The target was a SnoaL-like domain-containing protein from Veronia, possibly a single domain of a longer chain.

Target sequence: MSVQKAVQEENIALINTFFSLLAKRDILSLTEIASPEIIWHQPGENRFSGSHNGIMEVGMMMASMLTITQDNLDITPMANPMANNDLVSIPVRFEAKVEDKELTREGTDIFRVADGKIVEVWSFSSNQDEIDDFWAEIPNTTSIP

The site lay along the target's helical stretches A23–T31 and I55–I68. Nonpolar side chains, including L28, M56 and M60, were flanked by charged and polar ones such as E57, S64, T67 and D71, with the target's C-terminal tail to one side.

Starting binder sequence: MRRSSEELDEVADFFFDKMLDDMERNARSLDELDRIYRRYRRLAGGDAMLIEVARRAYRIVERRLRRRGR

Folding the sequences together gives this model.
């Protein structure tokens, strides 16, 4: 197996690990597979939109998304990850249900990997306006579990 | 699937340590501390636990800066 093919297989395995950890809501383990210099680009015009820089900001984004949806948020693969050199693309399904509000949408995440760590991510949605509306309709949480 | 109370405590401790370290290293004045704190409030996205963690770190560094007359 060529060096390039081996690296691509390692990158695919890393993204599979990412979604396995995300399914467990294991934010702390997720920070261990990300670069300290990670940048996550969220699309749209909602409270989570924009570039999140570093483990703390990306981790806070993920933690807050889970908290304000009361852990009723799932982002799951729709296909195996697909590598092209240092990039890994994967179609995903975004599912959230809070109270009487629910949303299911498809999208794609593109991950850039370097030295066995996730260094940059771009998230895409098939209908970003509906995602934006969903987040806008959820009030801030005032409760601590 | 809901995260356990223990998992949430570990997450809270992680963010508290990171916020405290960031504030101690990067805030030389109350104005700088306020800017860092406001950023964390925005990033918390309405999560009351993360907001309280940020507030706890803020109060520690605020007290230290006031003692130094900043």
């Amino acid at each position: 197996m060529s060096v390039q093919k081996a690296v691509q297989e390692e990158n695919i395995a890393l993204i599979n690990t990412f979604f396995s950890l995300l399914a467990k809501r294991d934010i702390l383990s997720l920070t261990e597979i990300a670069s300290p210099e990670i940048i996550w680009h969220q699309p749209g015009e909602n409270r989570f939109s924009g570039s999140h820089n570093g483990i703390m900001e990306v981790g806070m984004m993920m933690a807050s998304m889970l908290t304000i949806t009361q852990d009723n948020l799932d982002i799951t693969p729709m296909a195996n990850p697909m590598a092209n050199n240092d990039l890994v693309s994967i179609p995903v399904r975004f599912e959230a249900k809070v109270e009487d509000k629910e949303l299911t949408r498809e999208g794609t995440d593109i991950f850039r990997v370097a030295d066995g760590k996730i260094v940059e991510v771009w998230s895409f949605s098939s209908n970003q306006d509906e995602i934006d509306d969903f987040w806008a309709e959820i009030p801030n949480t005032t409760s601590i579990p | 699937m809901r995260r356990s109370s223990e998992e949430l405590d570990e997450v809270a401790d992680f963010f508290f340590d990171k916020m405290l370290d960031d504030m101690e290293r990067n805030a030389r004045s109350l104005d700088e501390l306020d800017r860092i704190y406001r950023r964390y409030r925005r990033l918390a996205g309405g999560d009351a636990m993360l907001i309280e963690v940020a507030r706890r770190a803020y109060r520690i560094v605020e007290r230290r800066l006031r003692r130094r007359g900043r």

The binder was a 70-residue minibinder that met the site with three helices, its N-terminal loop and the loop between helices 2 and 3. Each candidate was one substitution in the running best, initially this starting design. All structures and binding outcomes here were predicted, and none was measured.

Scored F14→E. Predicted verdict: a large loss. The binder's F14, on helix 1, had rested against the target's L28 and T31, and with glutamate the complex could not be modelled reliably. A carboxylate is costly to strip of water and was probably a poor replacement for a ring beside leucine. F14 stayed.

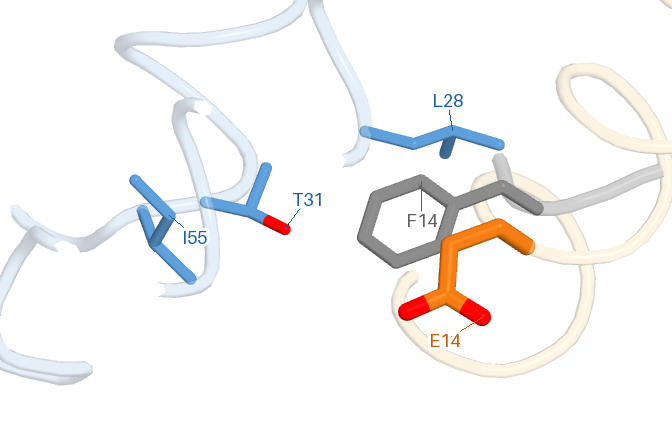
F14→E near the target's L28, T31 and I55, with the old side chain gray, the new one orange and target residues blue. Here and below, any dashes link polar atoms that lie close in one sampled model; the text goes by what most predictions agree on, which may be fewer bonds.

With the running best as the baseline, F15→Y left predicted affinity about level. Tyrosine kept this helix 1 position against the target's M56, G59 and M60 and added a hydrogen bond to the M60 backbone. The binder's Y40 also reached M60, while its F14 lost touch with the target's T31. The shared ring seemed to be what mattered, and the substitution was not kept.

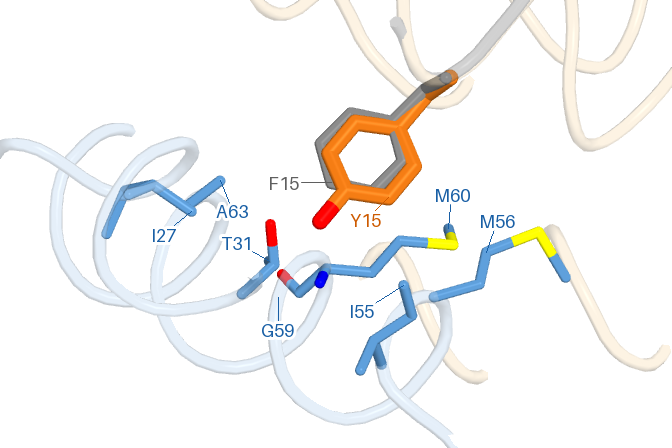
F15→Y with the target's M56, G59, M60 and A63.

For the binder in complex with the target, L50→Y was predicted to reduce affinity sharply. Leucine had reached from helix 3 to the target's M60, whereas the tyrosine candidate had no dependable placement. A larger, more rigid side chain with a polar tip may not have fitted that space. L50 was retained.

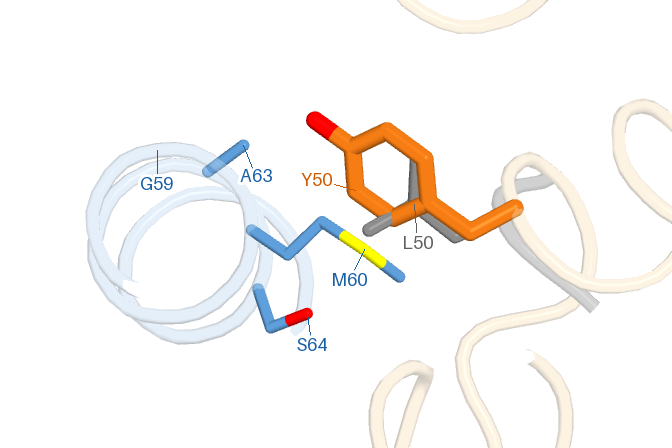
L50→Y beside the target's G59, M60, A63 and S64.

With Y40→L, the modelled complex seemed far more tightly bound. Tyrosine on helix 2 had touched only the target's M56; leucine lay against both M56 and M60, and the binder's D22 also came into contact with M56. A compact, wholly nonpolar side chain plausibly nested better between the flexible methionines. This candidate became the running best.

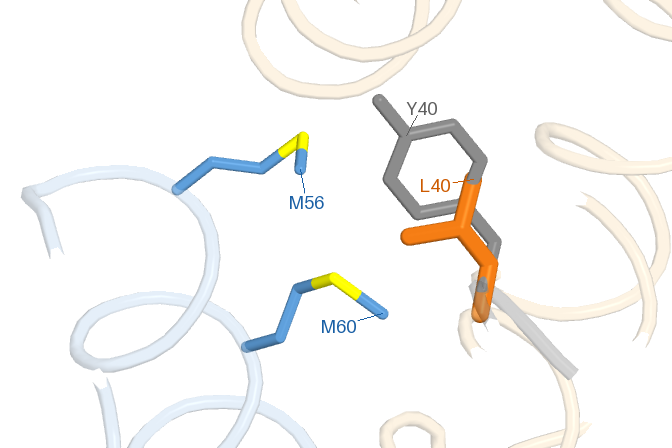
Y40→L with the target's M56 and M60.

Tried D47→S; binding to the target dropped, per model. In the loop before helix 3, aspartate had sat against the target's S64 and T67 and hydrogen-bonded to T67. Serine kept the contact but not the bond, perhaps because it was too short. The binder's N-terminus also loosened: M1 lost its backbone hydrogen bond to the target's R25, and R3 let go of the target's L66 and T67. D47 stayed.

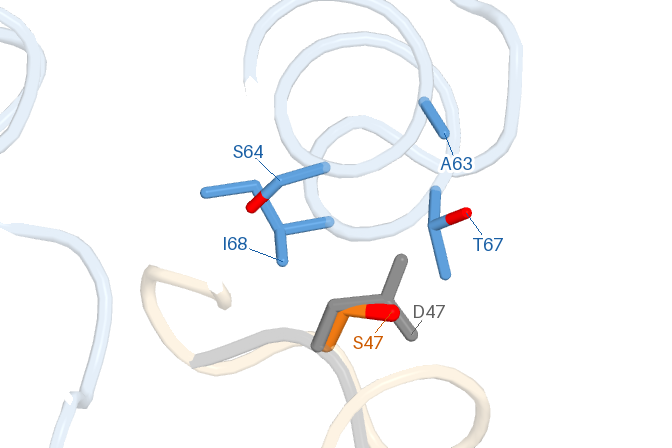
D47→S near the target's S64, T67 and I68.

Assessed for target binding, L50→V was predicted to bind much less strongly than the running best. Where the binder's leucine had met the target's M60, valine left no trustworthy model of the complex. Valine is nonpolar too, but shorter and less suited to a helix. Together with the tyrosine result, this suggested that the position depended on leucine's particular size and shape, and L50 remained.

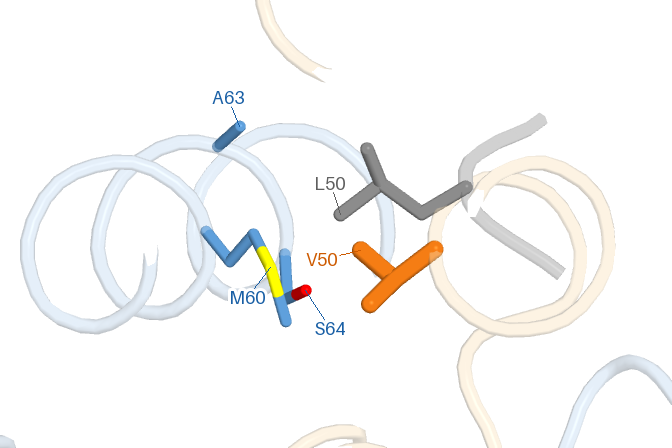
L50→V beside the target's M60, A63 and S64.

Scored R2→K. Predicted verdict: a gain. Arginine in the N-terminal loop had only grazed the target's Q70 and D71, whereas lysine hydrogen-bonded to the Q70 backbone. The binder's A48 also picked up contact with T142 in the target's tail. The charge was unchanged, so the benefit may have come from the smaller amine settling more easily against the backbone. K2 joined L40 in the running best.

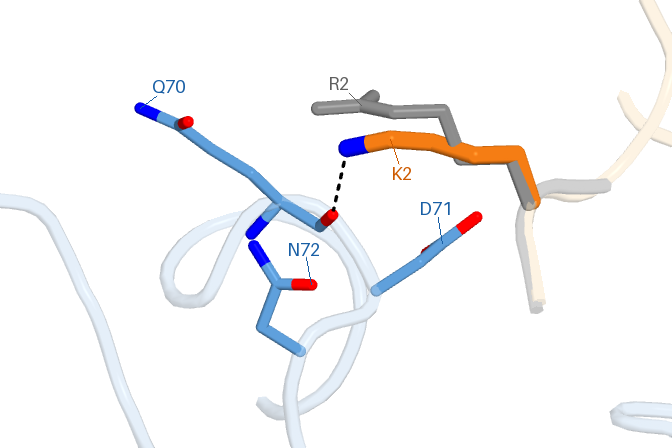
R2→K with the target's Q70, D71 and N72.

Against the running best, K18→R lowered predicted affinity steeply. Both side chains lay along the target's M56 from helix 1, so the local contact did not explain the result. The losses were elsewhere: the binder's F15 left the target's A63, and the binder's G45 and G46 lost backbone hydrogen bonds to the target's R47 and T141, respectively. The broader guanidinium group may have nudged the binder out of position. K18 was kept.

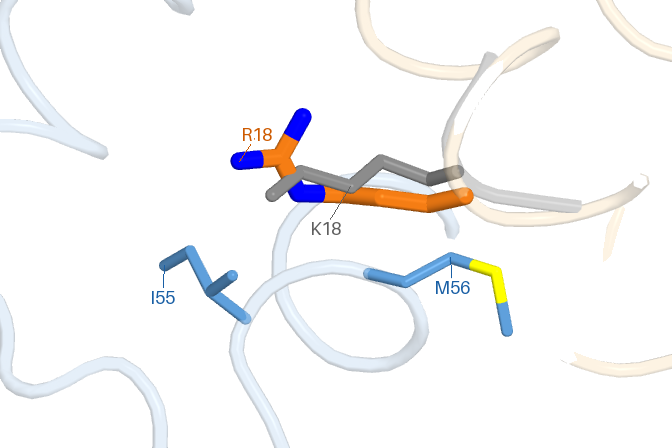
K18→R beside the target's I55 and M56.

In the modelled complex, M19→A was a strongly affinity-reducing change. Methionine on helix 1 had by then covered the target's M56 and M60, while alanine only brushed M56. Other contacts rearranged: the binder's F15 traded the target's A63 for I27, and its G45 lost backbone hydrogen bonds to the target's R47 and S64. Removing the long side chain probably left a gap in the nonpolar center. M19 stayed.

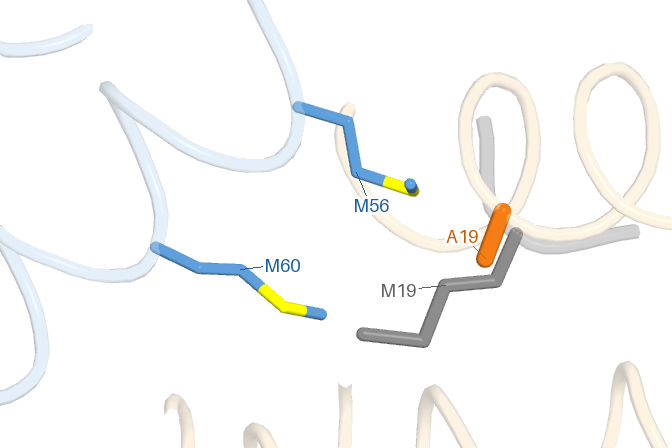
M19→A with the target's M56 and M60.

With R39→L, the predicted complex seemed far more loosely bound. Arginine on helix 2 had formed a salt bridge with the target's E57, and without it no bound arrangement could be assigned with confidence. Leucine cannot pair with a carboxylate, so the result suggested that this edge of the site needed a positive partner. R39 was retained.

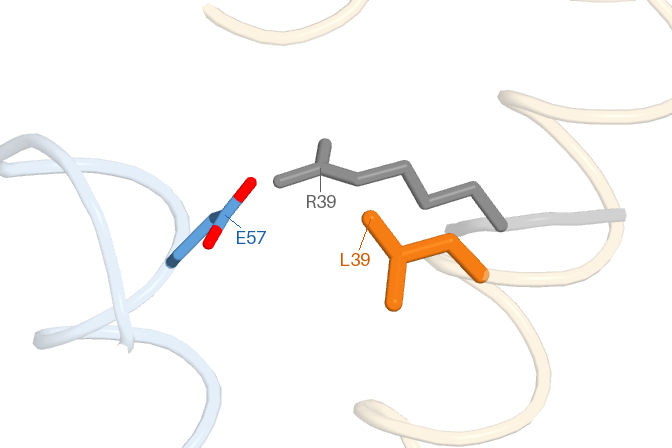
R39→L opposite the target's E57.

Tried R3→H; target binding fell, by prediction. The N-terminal arginine had stretched past the target's R25 and L66, hydrogen-bonded to T67, and held D71 through both a salt bridge and a backbone hydrogen bond. Histidine, shorter and mostly uncharged, engaged only R25, including a bond to its backbone. The binder's M1 and K2 lost their hydrogen bonds too, suggesting that arginine had anchored the whole segment. R3 stayed.

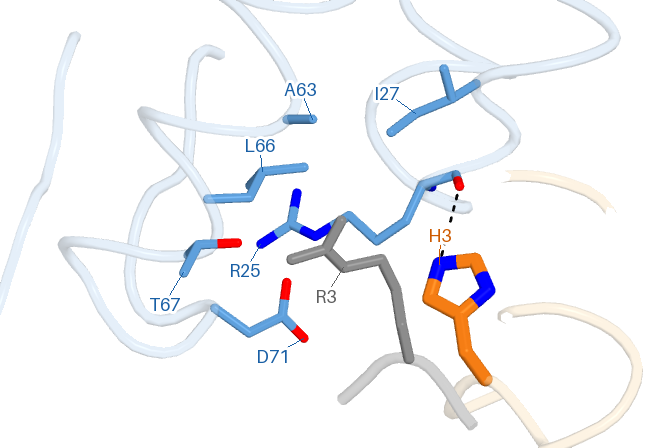
R3→H with the target's R25, L66, T67 and D71.

On binding to the target, L43→K was predicted to be stronger than the running best. Leucine on helix 2 had touched the target's E57 and M60. Lysine gave up M60, stayed against E57, and hydrogen-bonded to the target's H52 and the backbone of S51. A long side chain ending in an amine apparently suited this polar, acidic rim.

Contacts with the target's tail shifted as well. The binder's R41 engaged T142, and its G46 bonded to N140, while its G46 and A48 lost their bonds to T141. K43 was carried forward with K2 and L40.

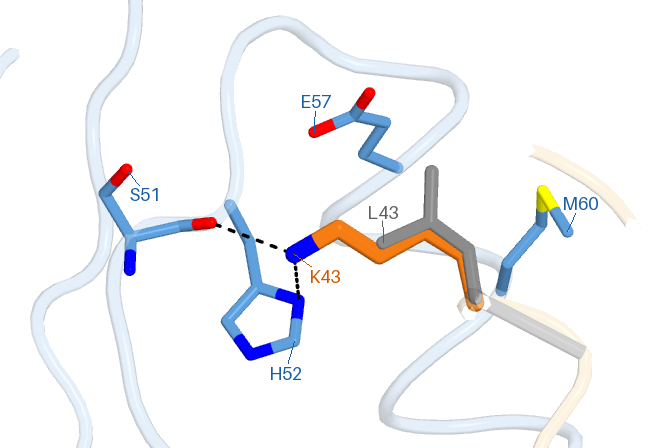
L43→K with the target's S51, H52, E57 and M60.

Scored A44→R. Predicted verdict: a large loss. Alanine at the end of helix 2 had made a backbone hydrogen bond to the target's S64. Arginine instead bonded to the target's H52 and the S49 backbone, and the binder shifted on the target. Helix 1 found new contacts, but the binder's M1 lost the target's K24, and its R3 lost L66 and T67. The original arrangement probably had no room for so large a side chain. A44 remained.

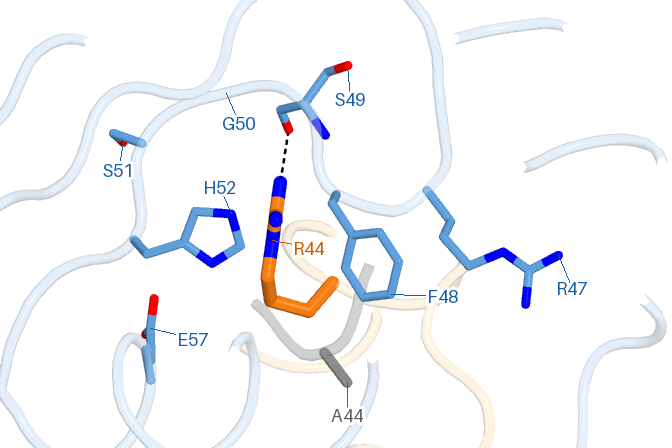
A44→R near the target's S49, S51 and H52, with the old binder laid onto the new pose.

Taking the running best as the baseline, F14→W kept predicted affinity roughly unchanged. Tryptophan preserved the binder's contact with the target's L28 and T31 and extended it to I55 and M56. The binder's K43 reached the target's M60, but its L40 lost M56. The position evidently had room for a larger ring, though the extra contact may have been offset by that loss. F14 was kept.

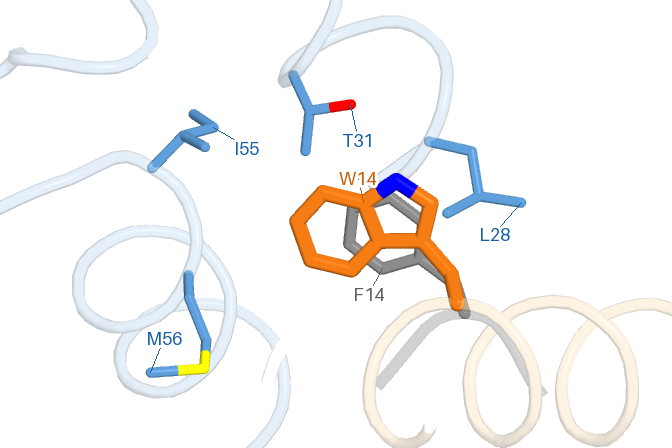
F14→W with the target's L28, T31, I55 and M56.

For the bound complex, R41→H was predicted to be an affinity-neutral change. Arginine on helix 2 had lain against the target's T142 and I144 and hydrogen-bonded to the T142 backbone, while histidine made no lasting contact. The binder's G46 switched from the target's N140 back to T141. These tail contacts seemed either interchangeable or of little weight. The running best kept R41.

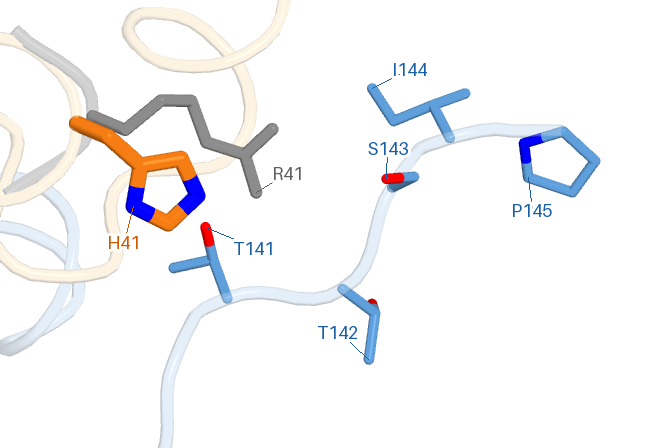
R41→H beside the target's T141, T142 and I144.

With F14→S, the complex seemed much more loosely bound in prediction. Serine was too small to replace the ring against the target's L28 and T31, and no reliable complex emerged. With glutamate similarly damaging and tryptophan tolerated, the binder appeared to need a large hydrophobic side chain here. F14 stayed.

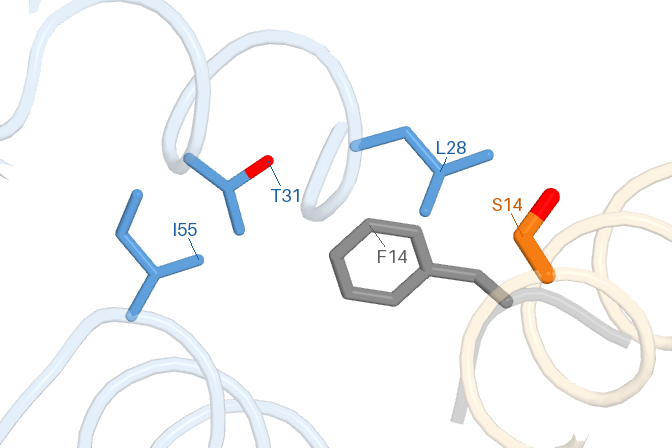
F14→S near the target's L28, T31 and I55, with the variant laid onto the earlier design's pose.

Tried D47→V; binding to the target dropped sharply, per model. Like serine, valine stayed against the target's S64 and T67 without aspartate's hydrogen bond to T67. The binder's F15 also lost the target's M56, and its R41 lost T142. Both substitutions pointed to the value of that bond, and valine may have cost more by placing a branched, nonpolar group among hydroxyls. D47 was retained.

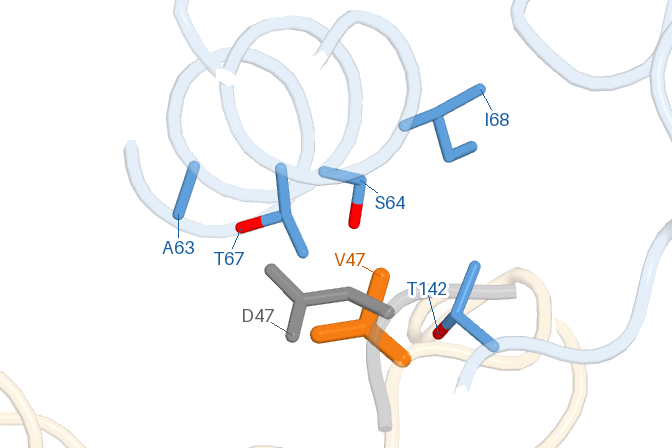
D47→V with the target's S64, T67 and I68.

The best design overall was the starting binder with R2→K + Y40→L + L43→K. It was predicted to bind far better than the start, with a confidently modelled interface.

Final binder sequence: MKRSSEELDEVADFFFDKMLDDMERNARSLDELDRIYRRLRRKAGGDAMLIEVARRAYRIVERRLRRRGR

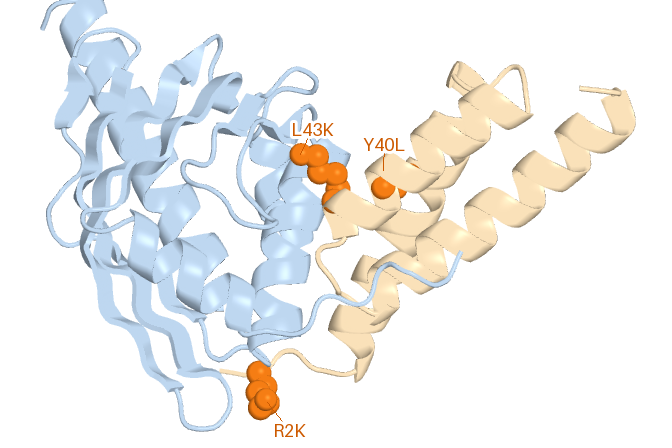
The whole final complex, with the target pale blue, the binder pale orange and the side chains changed at binder positions 2, 40 and 43 as orange spheres.

Taken together, the predictions favored close nonpolar cover of the target's L28, M56 and M60. On the binder, that meant a large aromatic at position 14 (phenylalanine or tryptophan), phenylalanine or tyrosine at 15, methionine's reach at 19, and leucine at 40 and 50.

Around that center, they favored polar side chains matched to specific partners. The binder's R39 paired with the target's E57, and its K43 reached the target's S51 and H52. Its D47 bonded to the target's T67, while its R3 and K2 held the target's D71 and Q70, respectively. Binder position 41, facing the target's tail, tolerated the loss of its contacts.

The predictions disfavored small polar or acidic residues at binder position 14, trimming 19 to alanine, arginine's bulk at 44, and removing the charged groups at 3, 39 or 47. Even conservative substitutions, K18→R and L50→V, were predicted to be costly, and extra contacts alone, as with F15→Y and F14→W, brought no predicted gain.